# Nanobody variants against the antidote protein HigA

Target, a bacterial addiction module antidote protein of the HigA family: MNTKTIPEPHPGEILLEEYIKPAGVTPYRVAKDSGISQPTMNQIVNGKRPISTETALRLATYFSTSCELWVNLQKNYDLRIAERDLLPRIQAEVKPLQLGAA

Starting nanobody, numbered sequentially along its chain: EVKLVESGGGLVQPGGSLRLSCAASGRFVFFYEYGWYRQTPGKQRDLVAGIFMLDRTNYGDSVKGRFTISRDNTKNTVYLQMNSLKPEDTAVYYCAARREGPSSPRLKIYWGQGTQVTVSS

Predicted starting complex, target first:
């Protein structure tokens, strides 16, 4: 994963640093109490796994946030990675649709 | 835990343009949702424009089509482009940043100190 070259941290870093640690709990305790498996939680907080929609619902319930917080955070990250890693090649390969041209 | 500094206000003629900037500093500043608000003396702060995750935006009815909010994540700066300015747009403009905290249901809102925009001939 090549996250060091974009300004946005992985959503798992935000989860760990802005939610878990300030609450005085551990990733283990959060996973246990929210029904997320320990391997999944470990991979998320270490930036190895995205936050799925189900995990987003569990975190939103546990931390009393909207589900949209987690879903949009992950989607925004995914788009920034894709813009860095995929978009230049896609723009070279795909021409914009031209409508109305005579 | 975010600090906001507005700039770009000033005096402008009706029909003119200004661009306001809101420089954000702090940890994870791109995590926040941002907005511009404005206030005239004796009134509440009114939402002018907001920018949310995935660059979704909304606008107050009186500024739709004239104002554009945007952000540059490489500079941690939010902009408000104000075109076709009217005397009614005269106000102090505030940048705001907000996020959902770990406890329901409170949003934490951080405010800048404001920048004056005056539209007069």
């Amino acid at each position: 994963m090549n996250t060091k070259t974009i300004p946005e941290p992985h959503p798992g870093e935000i989860l760990l640093e802005e939610y878990i640690k300030p609450a005085g709990v551990t990733p283990y305790r959060v996973a246990k109490d929210s029904g997320i498996s320990q391997p999944t939680m470990n991979q998320i907080v270490n930036g190895k796994r995205p936050i799925s929609t189900e995990t987003a619902l569990r975190l939103a319930t546990y931390f009393s946030t909207s589900c949209e917080l987690w879903v949009n955070l992950q989607k925004n990250y995914d788009l920034r990675i894709a813009e860095r890693d995929l978009l230049p090649r896609i723009q070279a390969e795909v021409k914009p649709l031209q409508l109305g041209a005579a | 835990e975010v600090k906001l500094v507005e700039s770009g206000g000033g005096l402008v003629q009706p029909g003119g343009s200004l661009r306001l900037s809101c420089a954000a500093s702090g940890r994870f500043v791109f995590f926040y949702e941002y907005g511009w608000y404005r206030q005239t003396p004796g009134k509440q702060r009114d939402l002018v424009a907001g920018i949310f995750m995935l660059d979704r935006t909304n606008y107050g009815d009186s500024v739709k089509g004239r104002f554009t909010i945007s952000r540059d994540n490489t500079k941690n700066t939010v902009y408000l482009q104000m075109n076709s300015l009217k005397p009614e747009d005269t106000a102090v403009y505030y940048c705001a940043a907000r996020r959902e905290g770990p406890s329901s249901p409170r949003l934490k809102i951080y405010w800048g100190q404001g920048t004056q925009v005056t539209v007069s001939s």

All structures and effects on binding are computed predictions, presumably reasonable but not measured.

## 1. Positions 55, 102 and 104

The binder replacements were D to H at position 55, P to G at position 102 and S to H at position 104. D55 had no stable contact, P102 lay against target Y19, and S104 grazed target F63 and S64. Predicted affinity fell, and the starting design remained the baseline. The variant could not be placed reliably, perhaps because glycine loosened CDR3.

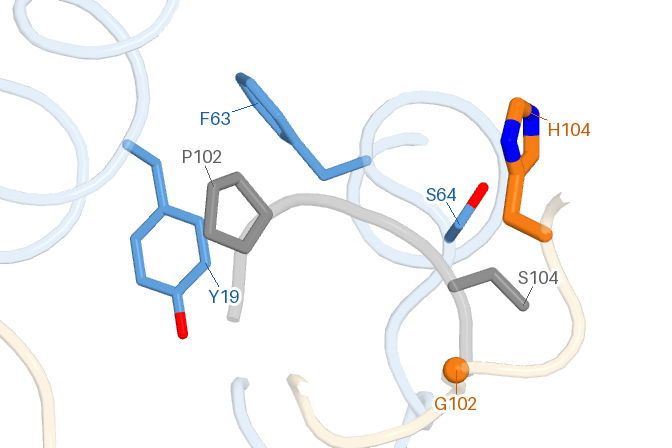
S to H at position 104 and P to G at position 102, with old side chains gray, new ones orange and target Y19, F63 and S64 blue. These views use one predicted model apiece and draw its polar contacts as dashes; the text counts only contacts that most of the models share.

## 2. Positions 53, 103 and 105

This trial combined M to F at position 53, S to P at position 103 and P to Y at position 105. M53 had touched target N72 and L73, S103 had brushed target F63 and S64, and P105 lacked a consistent partner. Predicted affinity rose sharply, making this the baseline.

F53 rested on target L69 and N72, while Y105 met target Y19 and hydrogen-bonded to the target backbone at Y19 and A23. P103 made no lasting contact but may have stiffened CDR3. Any of the three could have contributed.

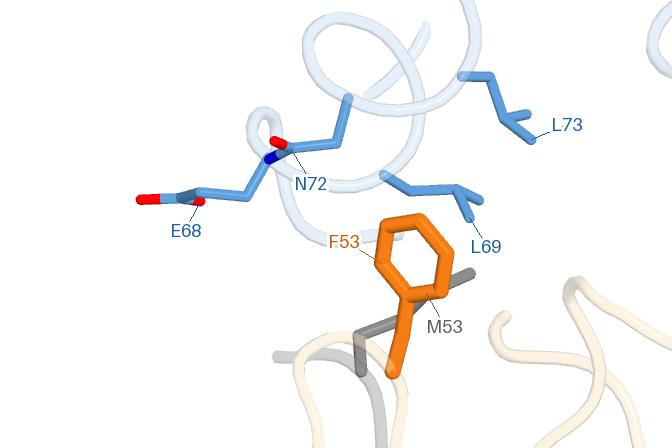
M to F at position 53 near target L69, N72 and L73, with the old binder overlaid on the new pose.

## 3. Positions 30, 100 and 105

The binder received F to V at position 30, E to M at position 100 and Y to F at position 105. F30 had covered target P9, I14 and L73, while E100 hydrogen-bonded to target S66 and Y105 to the target backbone. The combination was expected to reduce affinity greatly. No dependable pose emerged, possibly reflecting lost nonpolar bulk and hydrogen-bonding groups.

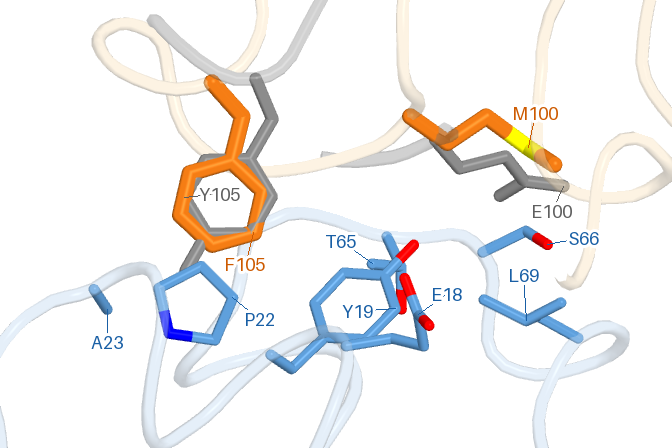
Y to F at position 105 and E to M at position 100, with target Y19, A23 and S66.

## 4. Positions 28, 100 and 102

The replacements were F to W at position 28, E to L at position 100 and P to W at position 102. F28 had nestled among target P9, E13, I14, E17 and E18, E100 had bonded to target S66, and P102 touched target S64. Predicted affinity fell steeply. The pose was uncertain, but the tryptophans may have been too bulky, and leucine cannot form side-chain hydrogen bonds.

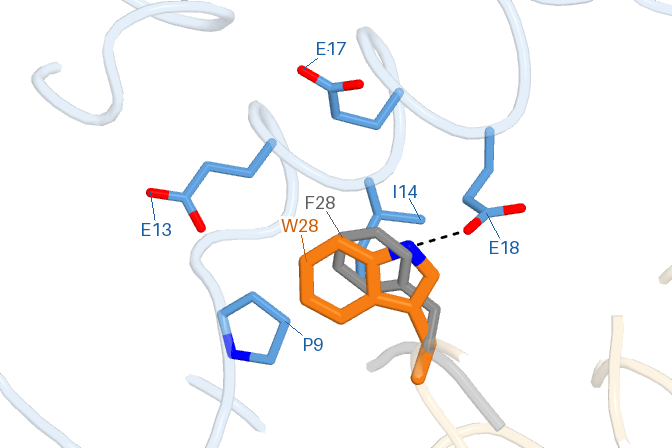
F to W at position 28 among target P9, E13, I14, E17 and E18.

## 5. Positions 28, 30 and 31

CDR1 received F to Y at position 28, F to W at position 30 and F to I at position 31. These phenylalanines had covered a target patch including P9, I14, Y19, L69 and L73. Predicted affinity fell. Y28 added a hydrogen bond to target E13, but W30 shifted toward target P7 and E8, and I31 no longer reached target Y19 or L69. Poorer hydrophobic coverage probably outweighed the added bond.

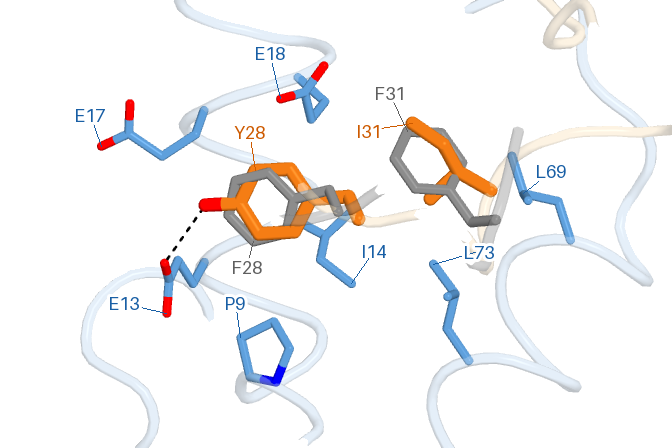
F to Y at position 28 and F to I at position 31, with target E13, I14 and L69.

## 6. Positions 30 and 101

F to Y at position 30 accompanied G to R at position 101. F30 had contacted target P9, I14 and L73, and G101 had skimmed target F63, S64 and T65. The pair was expected to reduce affinity substantially. No reliable complex was obtained; a buried hydroxyl or a crowded arginine could have been responsible.

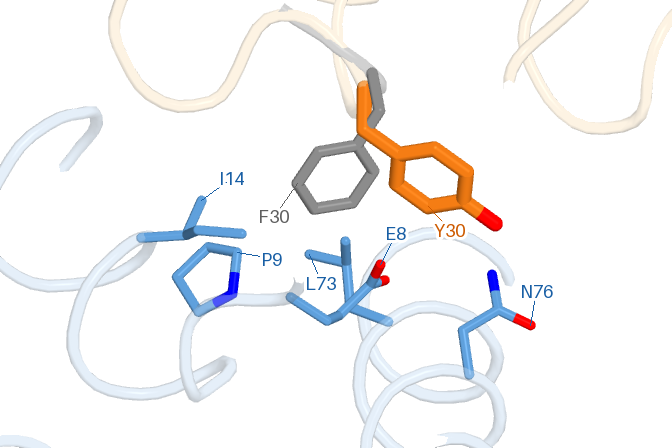
F to Y at position 30 near target P9, I14 and L73, with the variant overlaid on the earlier pose.

## 7. Positions 53 and 54

CDR2 received F to D at position 53 and L to Q at position 54. F53 had leaned on target L69 and N72, and L54 on target E68 and N72. Predicted affinity rose, and both replacements entered the baseline. D53 hydrogen-bonded to target N72, while Q54 had no persistent contact. Binder R56 gained a bond to target S66 and binder F31 reached target L73, so the benefit may have been partly indirect.

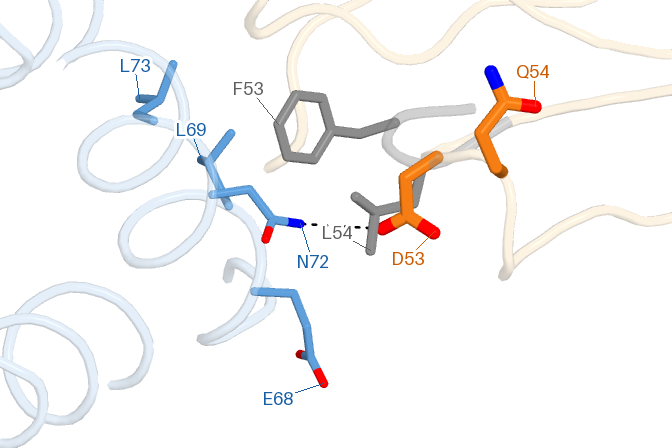
F to D at position 53 and L to Q at position 54, with target E68, L69 and N72.

## 8. Positions 52, 53 and 105

This trial made F to D at position 52, D to F at position 53 and Y to P at position 105. F52 had no regular partner, D53 bonded to target N72, and Y105 engaged target Y19 and A23. The set was expected to enhance affinity and became the baseline.

D52 also lacked a partner, F53 spanned target L69, N72 and L73, and P105 touched target A23. Binder F30, F31 and Y32 regained contacts with target I14, L69 and E18, respectively. Broader nonpolar packing plausibly offset the loss of several polar contacts, including binder R99's salt bridge to target E18.

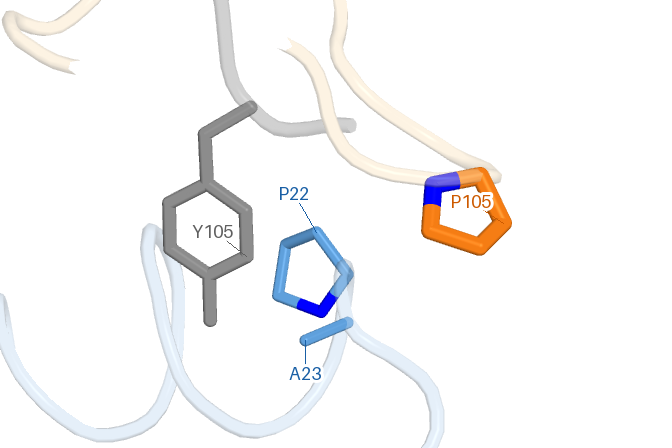
Y to P at position 105 beside target P22 and A23, with the old binder overlaid on the new pose.

## 9. Positions 53, 99 and 104

The replacements were F to Y at position 53, R to Y at position 99 and S to V at position 104. F53 had covered target L69, N72 and L73, while R99 and S104 bonded to the target backbone at E18 and P22. Predicted affinity fell markedly. The binder's placement was unresolved, though disruption of those hydrogen bonds was a plausible cause.

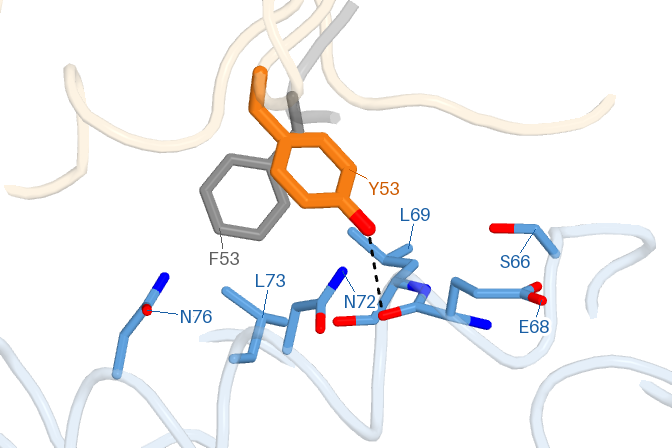
F to Y at position 53 near target L69, N72, L73 and N76.

## 10. Positions 27, 31 and 53

The variant carried R to I at position 27, F to W at position 31 and F to H at position 53. R27 had formed a salt bridge with target E13, and both phenylalanines touched target L69 and L73. Predicted affinity fell sharply. No trustworthy pose resulted, perhaps because the charge pair was removed and the new rings suited the leucines less well.

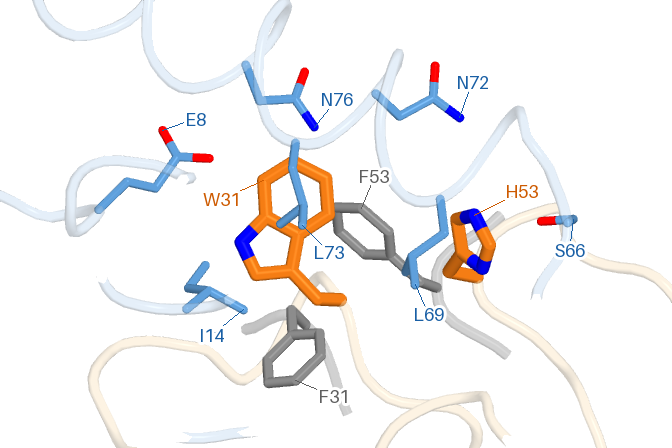
F to W at position 31 and F to H at position 53, with target I14, L69 and L73.

## 11. Positions 31, 32 and 53

This trial joined F to Y at position 31, Y to L at position 32 and F to Y at position 53. The phenylalanines had shared target L69 and L73, and Y32 hydrogen-bonded to target E18. These replacements were expected to reduce affinity greatly. Y31 and Y53 bonded to target E18 and N76, respectively, but L32 disengaged and CDR3 lost contacts at target P22 and A23. The new bonds apparently could not compensate.

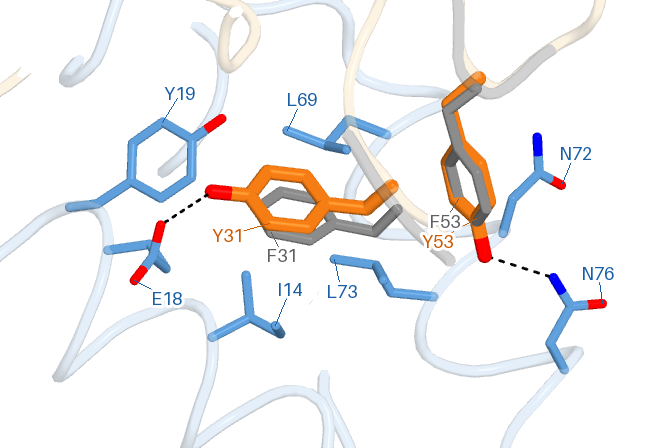
F to Y at positions 31 and 53, with target E18, L69, L73 and N76.

## 12. Positions 32, 54 and 102

The binder received Y to R at position 32, Q to V at position 54 and P to S at position 102. In the baseline, these residues touched target E18, E68 and S64, respectively. Predicted affinity fell steeply. Without a credible pose, the contacts could not explain why.

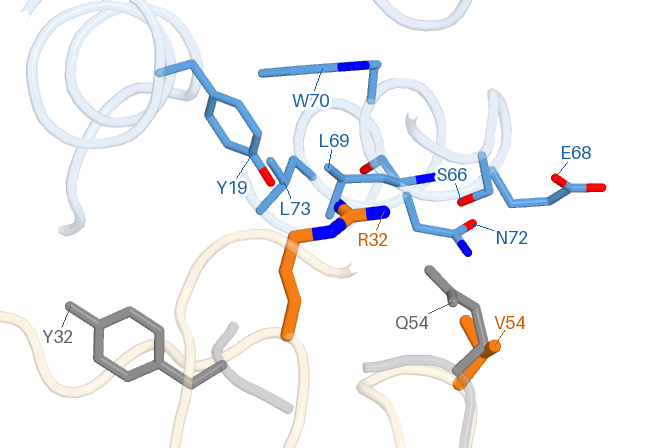
Y to R at position 32 and Q to V at position 54, overlaid on the earlier pose with target Y19, E68 and L69.

## 13. Positions 99, 100 and 106

CDR3 received R to V at position 99, E to N at position 100 and R to W at position 106. The original residues had hydrogen-bonded to target E18, S66 and P22, respectively. Predicted affinity fell far below the baseline. W106 spread over target Y19, P22, A23 and F63, but V99 lost the bond to target E18, and N100 bonded to target S66 only at its backbone. Extra packing seemed a poor substitute for these bonds.

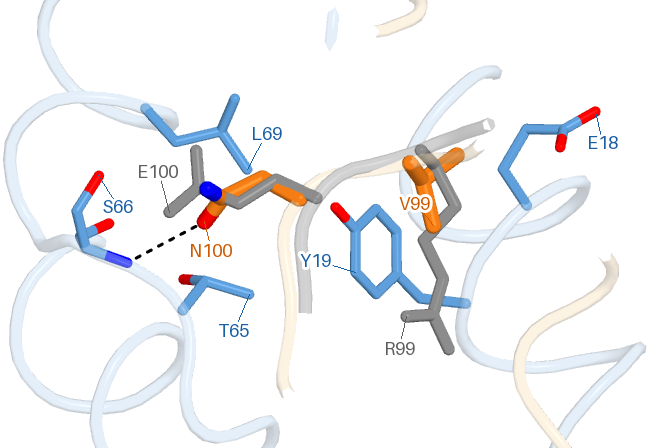
E to N at position 100 and R to V at position 99, with target E18, Y19 and S66.

## 14. Positions 30, 104 and 105

The replacements were F to W at position 30, S to G at position 104 and P to S at position 105. F30 had contacted target P9, I14 and L73; S104 bonded to target P22 and, like P105, touched target A23. The set was expected to reduce affinity strongly. W30 kept the same partners, whereas G104 and S105 disengaged, suggesting a more mobile CDR3.

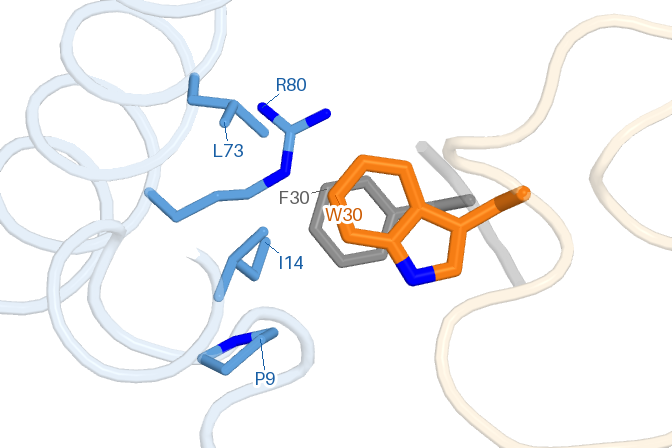
F to W at position 30 beside target P9, I14, L73 and R80.

## 15. Positions 32 and 102

Y to H at position 32 was paired with P to K at position 102. Y32 had bonded to target E18, and P102 rested on target S64. Predicted affinity fell substantially. The complex was poorly defined; histidine may have been too short to keep the bond, or lysine may have relaxed the loop.

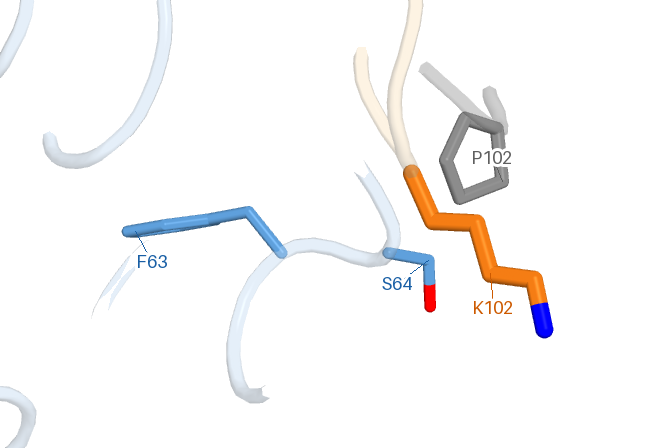
P to K at position 102 near target F63 and S64.

## 16. Positions 28, 31 and 54

This trial combined F to Y at position 28, F to I at position 31 and Q to D at position 54. Both rings had contacted target I14 and E18, among others, and Q54 touched target E68. Predicted affinity fell sharply. Y28 bonded to target E13 and D54 to target N72, but I31 lost target Y19, L69 and L73, and D54 lay near the similarly charged target E68. Lost packing and repulsion probably both contributed.

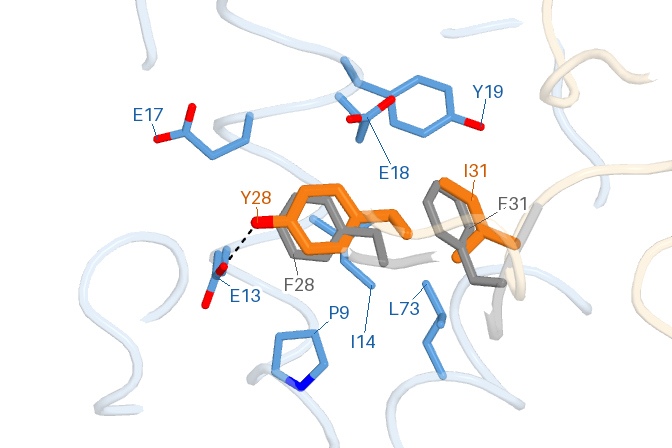
F to Y at position 28 and F to I at position 31, with target E13, I14, Y19 and L73.

## What the predictions favored

The best design came from trial 8: EVKLVESGGGLVQPGGSLRLSCAASGRFVFFYEYGWYRQTPGKQRDLVAGIDFQDRTNYGDSVKGRFTISRDNTKNTVYLQMNSLKPEDTAVYYCAARREGPPSPRLKIYWGQGTQVTVSS

Its predicted affinity was far above that of the start. It retained F to D at position 52, M to F at position 53, L to Q at position 54 and S to P at position 103.

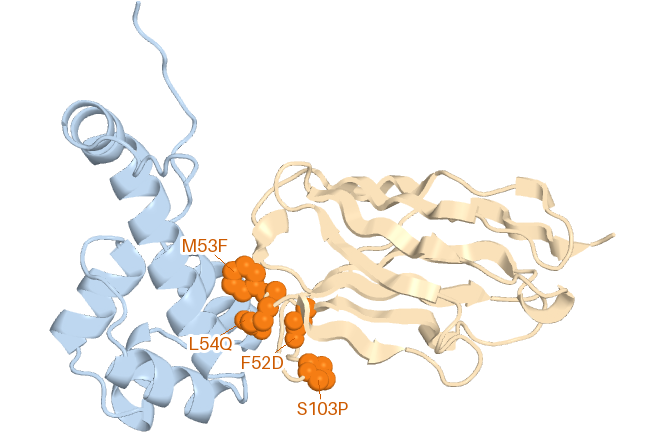
The final complex, with the target pale blue, the binder pale orange and side chains differing from the start as orange spheres.

Because replacements were always grouped, individual preferences remained inferences. The predictions favored phenylalanines at binder positions 28, 30 and 31, covering the hydrophobic target surface of P9, I14, Y19, L69 and L73. Phenylalanine at position 53 extended that coverage, although aspartate there also appeared in an improved variant.

Around this core, the favored binder paired R27 with target E13, Y32 with target E18 and E100 with target S66. Binder R99, S104 and R106 hydrogen-bonded to the target backbone, and prolines at positions 102 and 103 may have steadied CDR3, with proline or tyrosine acceptable at 105. The predictions disfavored variants that resized the CDR1 phenylalanines or added hydroxyls to them, traded CDR3 hydrogen bonds for nonpolar bulk, replaced binder Y32 or P102, or put an acid at position 54 beside target E68.